Side-chain swaps in a minibinder against a Chloroflexota nucleoside deaminase

Target, a nucleoside deaminase from Chloroflexota: MPQTKQSKHEHYMQRCLEVARSAVKAGNLGVGSVIVKDETIVAEAGETLPAQPDPAGHAELIAIRRACQILNTLDLSDCILYTTAEPCWMCSYAIRATGIQQVVCGAATPDVGGISTAYPLLTDATISGWGPPPHVTTGVLAAECAAVRQLPPKQ

Starting minibinder, 64 residues: QDPEALRRRMRSLLEWFRVENRLSDEEFEAIRRAYRNAADLESFRAFIAELHRVRKAKLRAAAQ

Predicted structure:
Amino acid sequence: MPQTKQSKHEHYMQRCLEVARSAVKAGNLGVGSVIVKDETIVAEAGETLPAQPDPAGHAELIAIRRACQILNTLDLSDCILYTTAEPCWMCSYAIRATGIQQVVCGAATPDVGGISTAYPLLTDATISGWGPPPHVTTGVLAAECAAVRQLPPKQ
Amino acid sequence: QDPEALRRRMRSLLEWFRVENRLSDEEFEAIRRAYRNAADLESFRAFIAELHRVRKAKLRAAAQ
């Protein structure tokens, strides 16, 4: 039977890829993120590094900030984050701190990723004072996500 | 694993956290110093738990 959950994930990941390509055209790394609530995209963002001097210019963080502003809340527990790249620790912290219920990502982020590294902040169930980790799906359109990440930023 | 890369990323997270949660210089320095040599999973988890505890305290104070 076709996996309707998987085709829905690919649908939103395709939008993340469009956003990532726009980030590359703007001189940035090819990372794109969207936040979905009730099957509606409520926020999207591309990476703003290195074109903007913003150490928090990660697609995931910007999308989370925008979603909080649009929904007027710090609680994103009814939201799903889609992103082309495995969230780093900073983004993983923000995901956990806002209570996002589900994360769907494409390509791994070596060394500092919050899922696939020795320091899996995003999925860690043992940290004192935190609620349960989000459900995580990896590898969605992974080849495409890895390819856009490797595109040289427009100069 | 590269321990200096871990510490760089922890410093970046702490700098972002400092701005986002309006940490005083004293609060920031106390955390920075306590975790400046972290190199293992146990100390990483403790660092994250401390950040979360501080964030909760800041949010509670702002709500009053």
């Amino acid at each position: 039977m076709p996996q309707t959950k998987q085709s829905k994930h690919e649908h939103y990941m395709q939008r993340c890829l469009e956003v990532a390509r726009s980030a590359v055209k703007a001189g940035n790394l090819g990372v794109g993120s969207v936040i979905v609530k009730d099957e509606t995209i409520v926020a999207e963002a591309g990476e703003t590094l290195p074109a903007q001097p913003d150490p928090a210019g990660h697609a995931e963080l910007i999308a989370i900030r925008r979603a909080c502003q649009i929904l007027n809340t710090l609680d994103l527990s009814d939201c799903i984050l889609y992103t082309t790249a495995e969230p780093c620790w900073m983004c993983s912290y923000a995901i956990r701190a806002t209570g996002i219920q589900q994360v769907v990502c494409g390509a791994a982020t070596p060394d500092v990723g919050g899922i696939s590294t020795a320091y899996p902040l995003l999925t860690d169930a043992t940290i004192s004072g935190w609620g349960p980790p989000p459900h995580v799906t990896t590898g969605v359109l992974a080849a495409e996500c890895a390819a856009v990440r490797q595109l040289p930023p427009k100069q | 694993q590269d321990p200096e890369a871990l510490r760089r990323r922890m410093r970046s997270l702490l700098e972002w956290f400092r701005v986002e949660n309006r940490l005083s210089d004293e609060e920031f320095e106390a955390i920075r110093r306590a975790y400046r040599n972290a190199a293992d999973l146990e100390s990483f988890r403790a660092f994250i738990a401390e950040l979360h505890r501080v964030r909760k305290a800041k949010l509670r104070a702002a709500a009053q």

The site on the target combines helical residues, including L61, R65, W89, M90, Y93 and L121, with loop residues such as Y119 and the stretch from D124 to W130. The binder's first helix lies across W89, M90 and Y93 and reaches R65, while its third runs past Y119, Y93 and that stretch of loop. All structures and binding outcomes here are computed predictions, not laboratory measurements. Each round alters the incumbent, the best design so far, and is judged against it.

Round 1. F17I/R45N brings a large decrease in predicted affinity. In the incumbent, F17 of the first helix rests on the target's Y93, while R45 of the third forms a salt bridge with the target's D124, hydrogen-bonds to T126 and lies against I127. Isoleucine has no ring to offer, and asparagine lacks arginine's charge and reach. The variant cannot be placed reliably on the target, and either swap could be responsible.

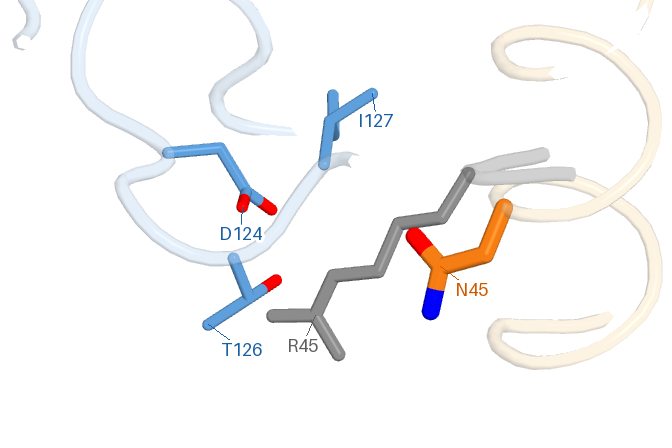
R45N near target D124, T126 and I127, with the variant laid onto the earlier design's pose; in the close-ups the old side chain is gray, the new one orange and the target's residues blue. These views use one predicted model apiece and draw its polar contacts as dashes; a bond that most other predictions lack is treated as absent in the text.

Round 2. M10F increases predicted affinity and becomes the incumbent. The methionine, in the first helix, has no consistent contact with the target, whereas phenylalanine settles against the target's W89 and Y119. A rigid, nonpolar ring probably suits these aromatic neighbours better than a flexible chain does. The gain comes even though the binder's F44 loses its contacts with the target's W89 and L121.

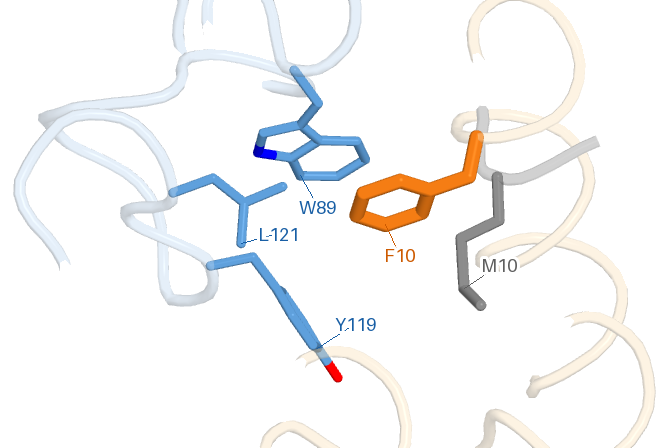
M10F with target W89, Y119 and L121.

Round 3. With L13S, predicted affinity decreases sharply. The binder's L13 sits mid-helix against the target's M90 and Y93, and the serine variant yields no dependable model of the complex. A small polar side chain presumably leaves this hydrophobic patch uncovered.

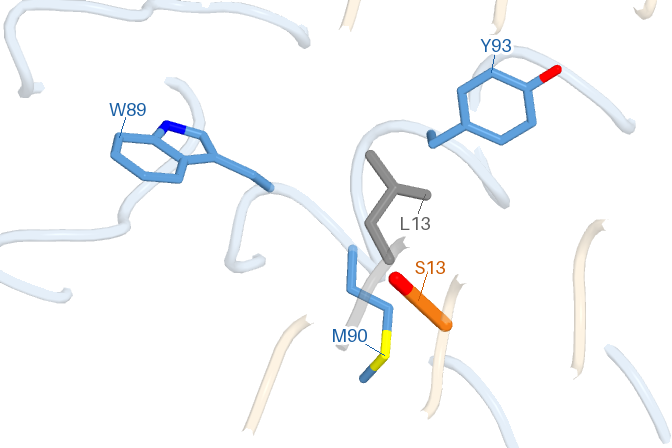
L13S with target W89, M90 and Y93.

Round 4. L41Q decreases predicted affinity. Leucine at this third-helix position leans on the target's Y119; glutamine keeps that contact and adds a hydrogen bond to the backbone of A118. The new bond may not repay the cost of drawing an amide out of water and placing it where leucine met the ring.

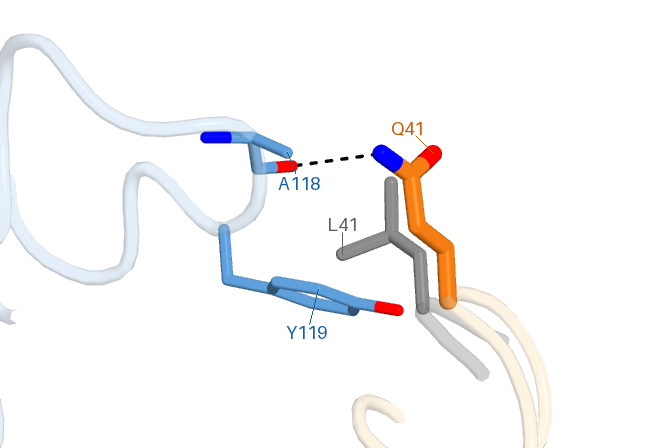
L41Q with target A118 and Y119.

Round 5. F10Y/W16F causes a steep decrease in predicted affinity. The incumbent's F10 meets the target's W89 and Y119, and its W16 spreads over A56, L61, M90, Y93 and A94. The variant's position on the target is uncertain. The added hydroxyl at position 10 may be hard to accommodate, or the smaller ring at 16 may cover too little surface; the pair cannot separate these explanations.

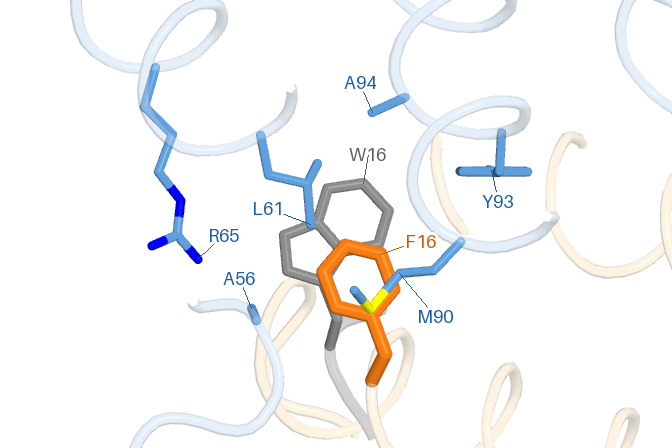
W16F with target A56, L61, R65, M90, Y93 and A94.

Round 6. Under L6Y, predicted affinity decreases greatly. Early in the first helix, the binder's L6 nestles against the target's W89 and Y119, but tyrosine only grazes Y119. Although larger, the new side chain makes less contact, which suggests that it fits this spot poorly.

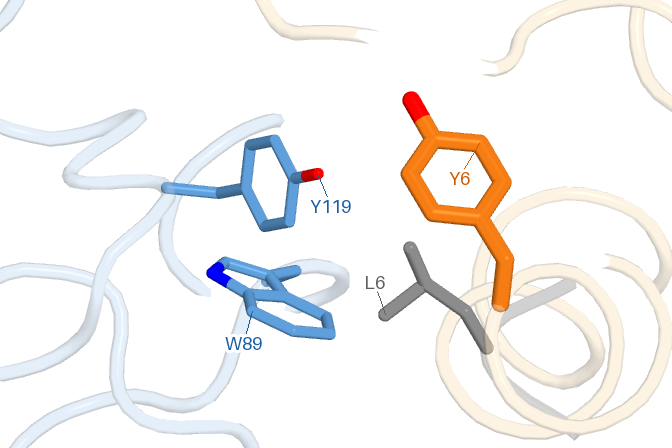
L6Y with target W89 and Y119.

Round 7. L13R/E15Q gives a large decrease in predicted affinity. The binder's E15 has no regular partner on the target, while its L13 covers the target's M90 and Y93. No trustworthy bound arrangement emerges for the variant. A charge on that hydrophobic patch is the likelier cause, given round 3, but the swap at 15 cannot be excluded.

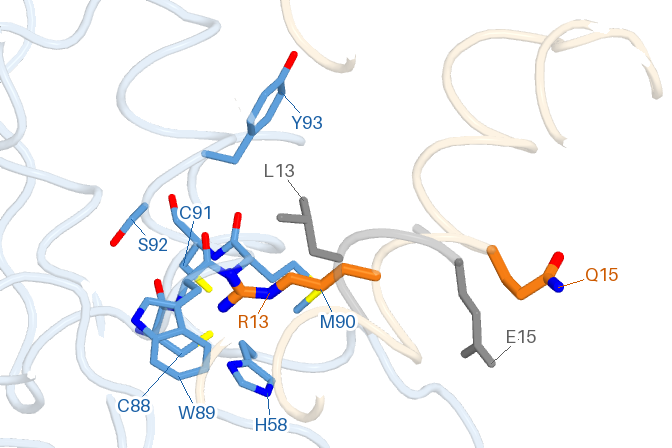
L13R/E15Q near target W89, M90 and Y93, with the variant laid onto the earlier design's pose.

Round 8. H52D decreases predicted affinity by a wide margin. Histidine, in the third helix, lies against the target's G129 and W130 and hydrogen-bonds to W130 and the G129 backbone. Aspartate retains the W130 interactions but loses G129, plausibly because it is shorter and, when charged, cannot donate a hydrogen bond. The binder's R45 also loses packing against the target's D124. New contacts, from binder F44 to target L121 and from binder K56 to the G129 backbone, do not compensate.

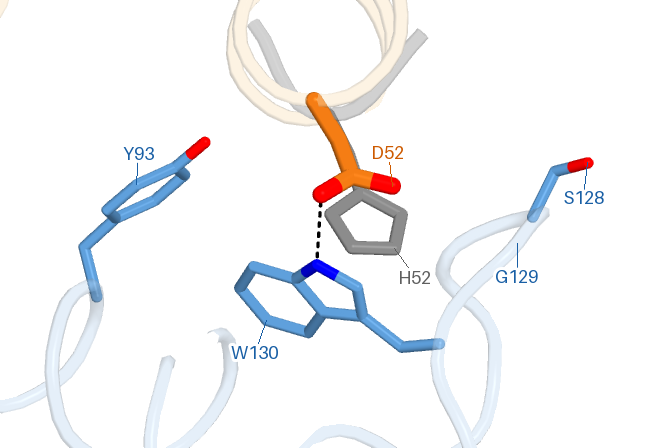
H52D with target Y93, S128, G129 and W130.

Round 9. Predicted affinity decreases steeply with D40N. This loop residue, just ahead of the binder's third helix, only brushes the target's Y119, yet the variant has no reliable placement. The contacts do not explain the loss. Aspartate often stabilizes the start of a helix, so an effect on the binder's own fold is one possibility.

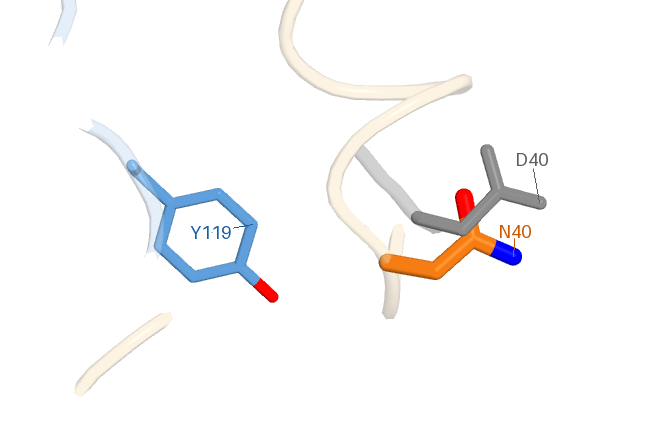
D40N with target Y119.

Round 10. L6I produces a large decrease in predicted affinity. Isoleucine keeps leucine's contact with the target's W89 but not with Y119. Further away, the binder's W16 loses target M90 and its R45 loses packing on D124 and I127, while its S12 gains P55. Isoleucine matches leucine in size but branches nearer the backbone, and that difference in shape may shift the whole binder.

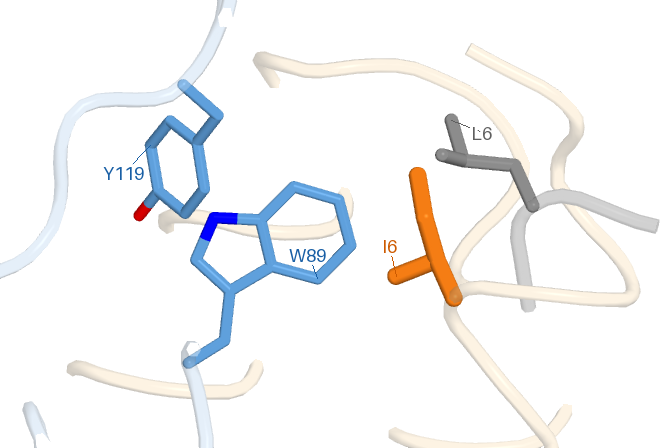
L6I with target W89 and Y119.

Round 11. For I48L, predicted affinity decreases heavily. From the middle of the third helix, I48 fits among the target's Y93, L121, I127 and W130. Leucine still reaches L121 and I127 but misses both aromatic residues. Hydrophobicity is scarcely changed, so this pocket appears to select for isoleucine's branching.

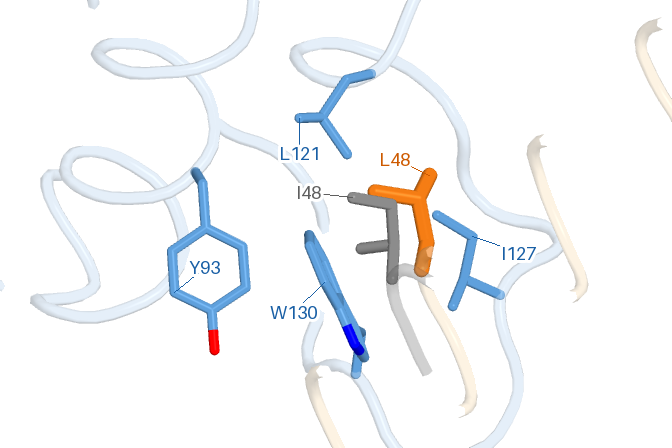
I48L with target Y93, L121, I127 and W130.

Round 12. L13F decreases predicted affinity. Phenylalanine touches the target's M90 and Y93, just as leucine does, so the partners alone do not account for the result. The loss is milder than in the serine and arginine variants, consistent with a patch that needs a nonpolar side chain and fits leucine better than a broad ring.

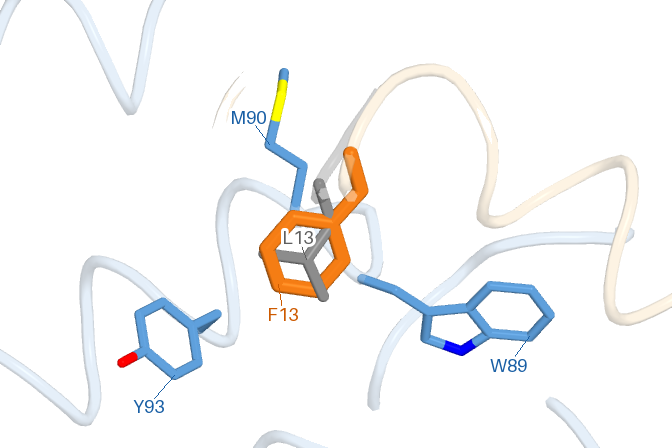
L13F with target W89, M90 and Y93.

Round 13. L51Q leads to a major decrease in predicted affinity. The binder's L51, in the third helix, helps enclose the target's Y93, and with glutamine the complex cannot be modelled with confidence. A polar amide probably makes a poor substitute for leucine against that ring.

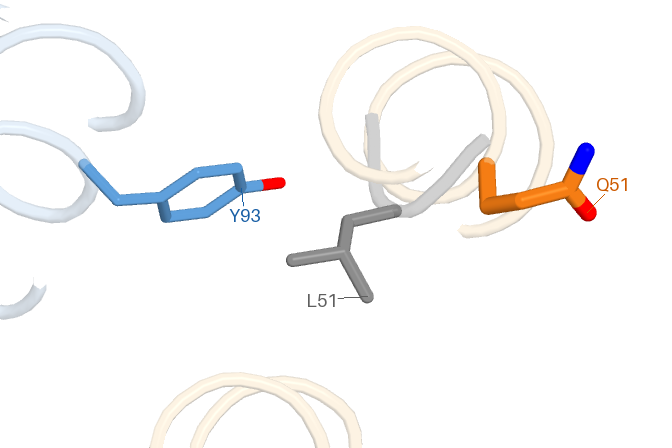
L51Q near target Y93, with the variant laid onto the earlier design's pose.

Round 14. With S12K, predicted affinity increases, and the swap joins F10 in the incumbent. Serine, in the first helix, makes only glancing contact with the target's P55 and M90. Lysine lies along M90 and hydrogen-bonds to the target's H58. Its long hydrocarbon stem and polar tip seem suited to this edge of the hydrophobic patch.

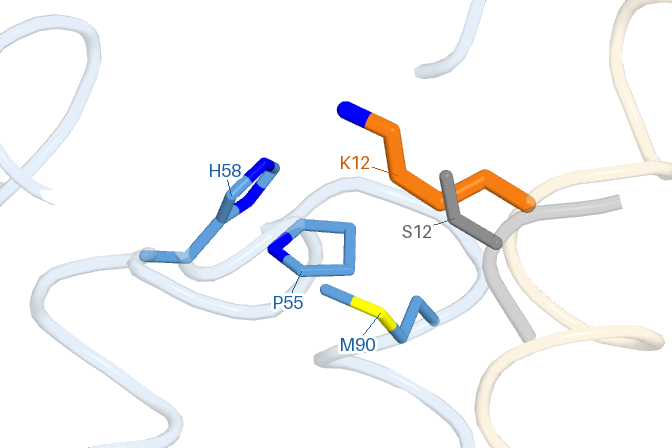
S12K with target P55, H58 and M90.

Round 15. H52D, now in the K12 background, again decreases predicted affinity greatly. Aspartate keeps the interactions with the target's W130 and adds a hydrogen bond to Y93, but once more gives up G129, whose backbone bonds to the binder's K56 instead. In the first helix, K12 loses target H58 and M90, and R9 loses its hydrogen bond to the target's D111 backbone. The repeated result suggests that histidine's fit against the loop matters more than an extra polar contact nearby.

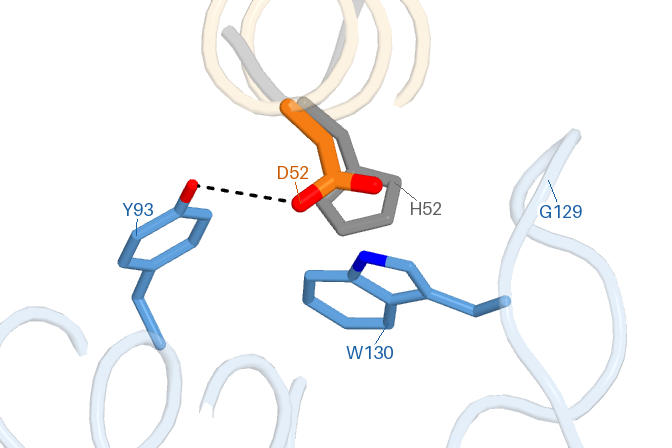
H52D with target Y93, G129 and W130.

Round 16. Q1Y results in a large decrease in predicted affinity. The binder's N-terminal glutamine has no persistent target contact in the incumbent, and tyrosine merely skims the target's Y119. Meanwhile the binder's F10 loses Y119, and its R9 loses the bond to the target's D111 backbone. The added ring may disturb the seating of the first helix while contributing little itself.

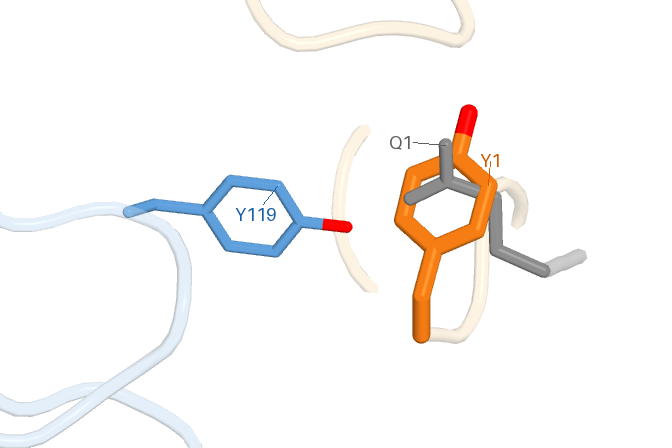
Q1Y with target Y119.

Round 17. L6W/F10M decreases predicted affinity. Tryptophan contacts the target's W89, A118 and Y119, where the incumbent's L6 touches only Y119. Methionine at position 10 keeps W89 but gives up Y119, and the binder's R45 parts from target I127. Undoing the gain of round 2 could explain the decrease, so the effect of tryptophan alone remains unknown.

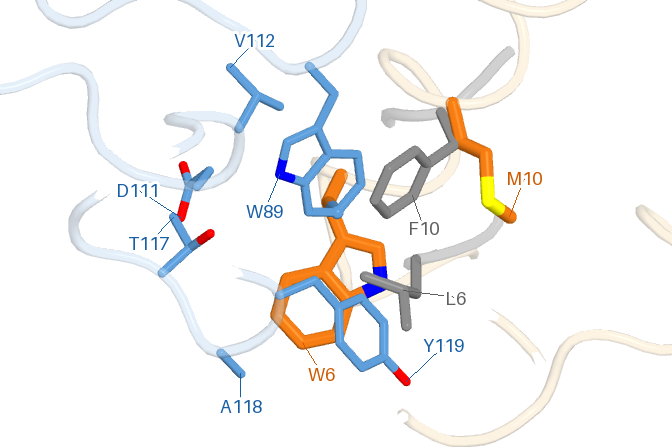
L6W/F10M with target W89, V112, A118 and Y119, the old binder laid onto the new pose.

Round 18. Predicted affinity decreases with F44L. Both side chains meet the target's Y119 from the third helix, but in the variant the binder's F10 no longer does. The larger ring at 44 may therefore help organize the aromatic cluster around Y119, beyond making its own contact.

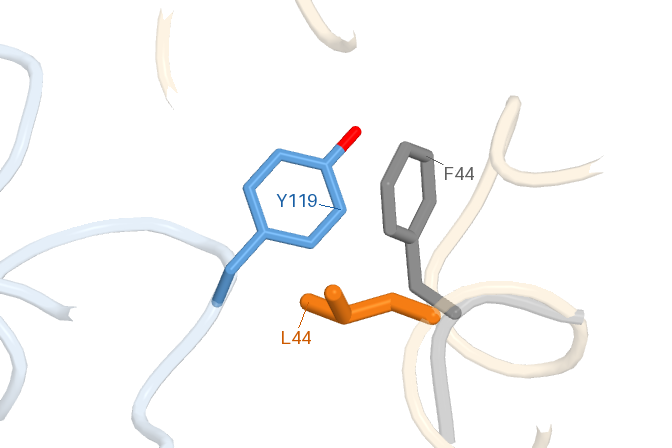
F44L with target Y119.

Round 19. K12P/E15M increases predicted affinity, and both swaps enter the incumbent. Proline gives up lysine's hydrogen bond to the target's H58 and only grazes M90, while neither residue at position 15 engages the target consistently. The contacts offer no explanation, and proline usually strains a helix. A change in the first helix's shape or in surface charge is conceivable, but neither swap can be credited alone. The bond to H58 is evidently dispensable in this combination.

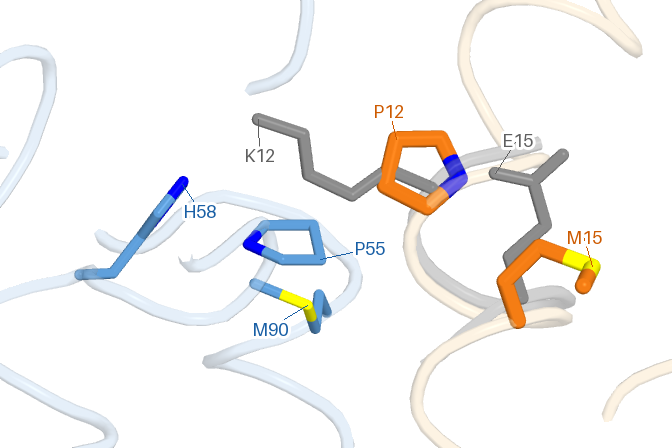
K12P/E15M with target P55, H58 and M90.

The best design overall carries M10F/S12P/E15M relative to the start. Its predicted affinity is greatly increased, and its interface is modelled with confidence.

Final sequence: QDPEALRRRFRPLLMWFRVENRLSDEEFEAIRRAYRNAADLESFRAFIAELHRVRKAKLRAAAQ

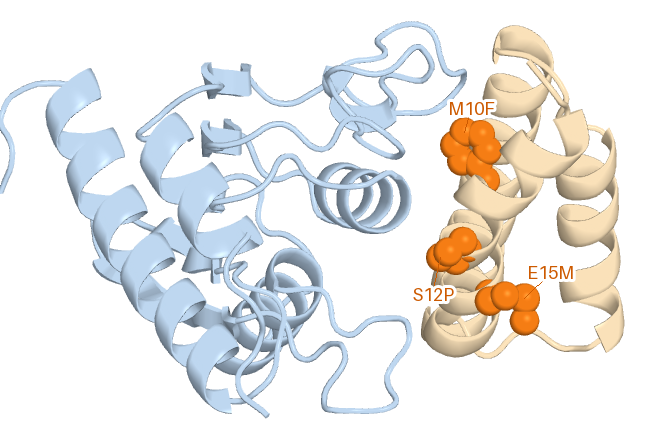
The whole final complex, with the target pale blue, the binder pale orange and the side chains that differ from the start as orange spheres.

The predictions favor a binder that covers the target's aromatic residues with closely fitted nonpolar side chains. Around target W89 and Y119, they favor leucine at binder positions 6 and 41 and phenylalanine at 10 and 44. Around target M90 and Y93, they favor leucine at binder positions 13 and 51, with isoleucine at 48 reaching from Y93 to L121, I127 and W130. The binder's W16 and F17 complete this surface, although each was changed only alongside another swap.

At the margins, the preferred design keeps binder H52 against target G129 and W130. It also retains salt bridges from binder R45 to target D124 and from binder E20 to target R65, neither tested in isolation. Binder position 12 has some latitude, accepting lysine or, together with M15, proline.

The predictions disfavor polar replacements for the binder's leucines at 13, 41 and 51, aspartate at 52, tyrosine at 1 or 6, and phenylalanine at 13. Even the conservative-looking L6I, I48L and D40N are costly. On this target, preserving the shape of the hydrophobic contact is expected to matter more than adding bulk or another hydrogen bond.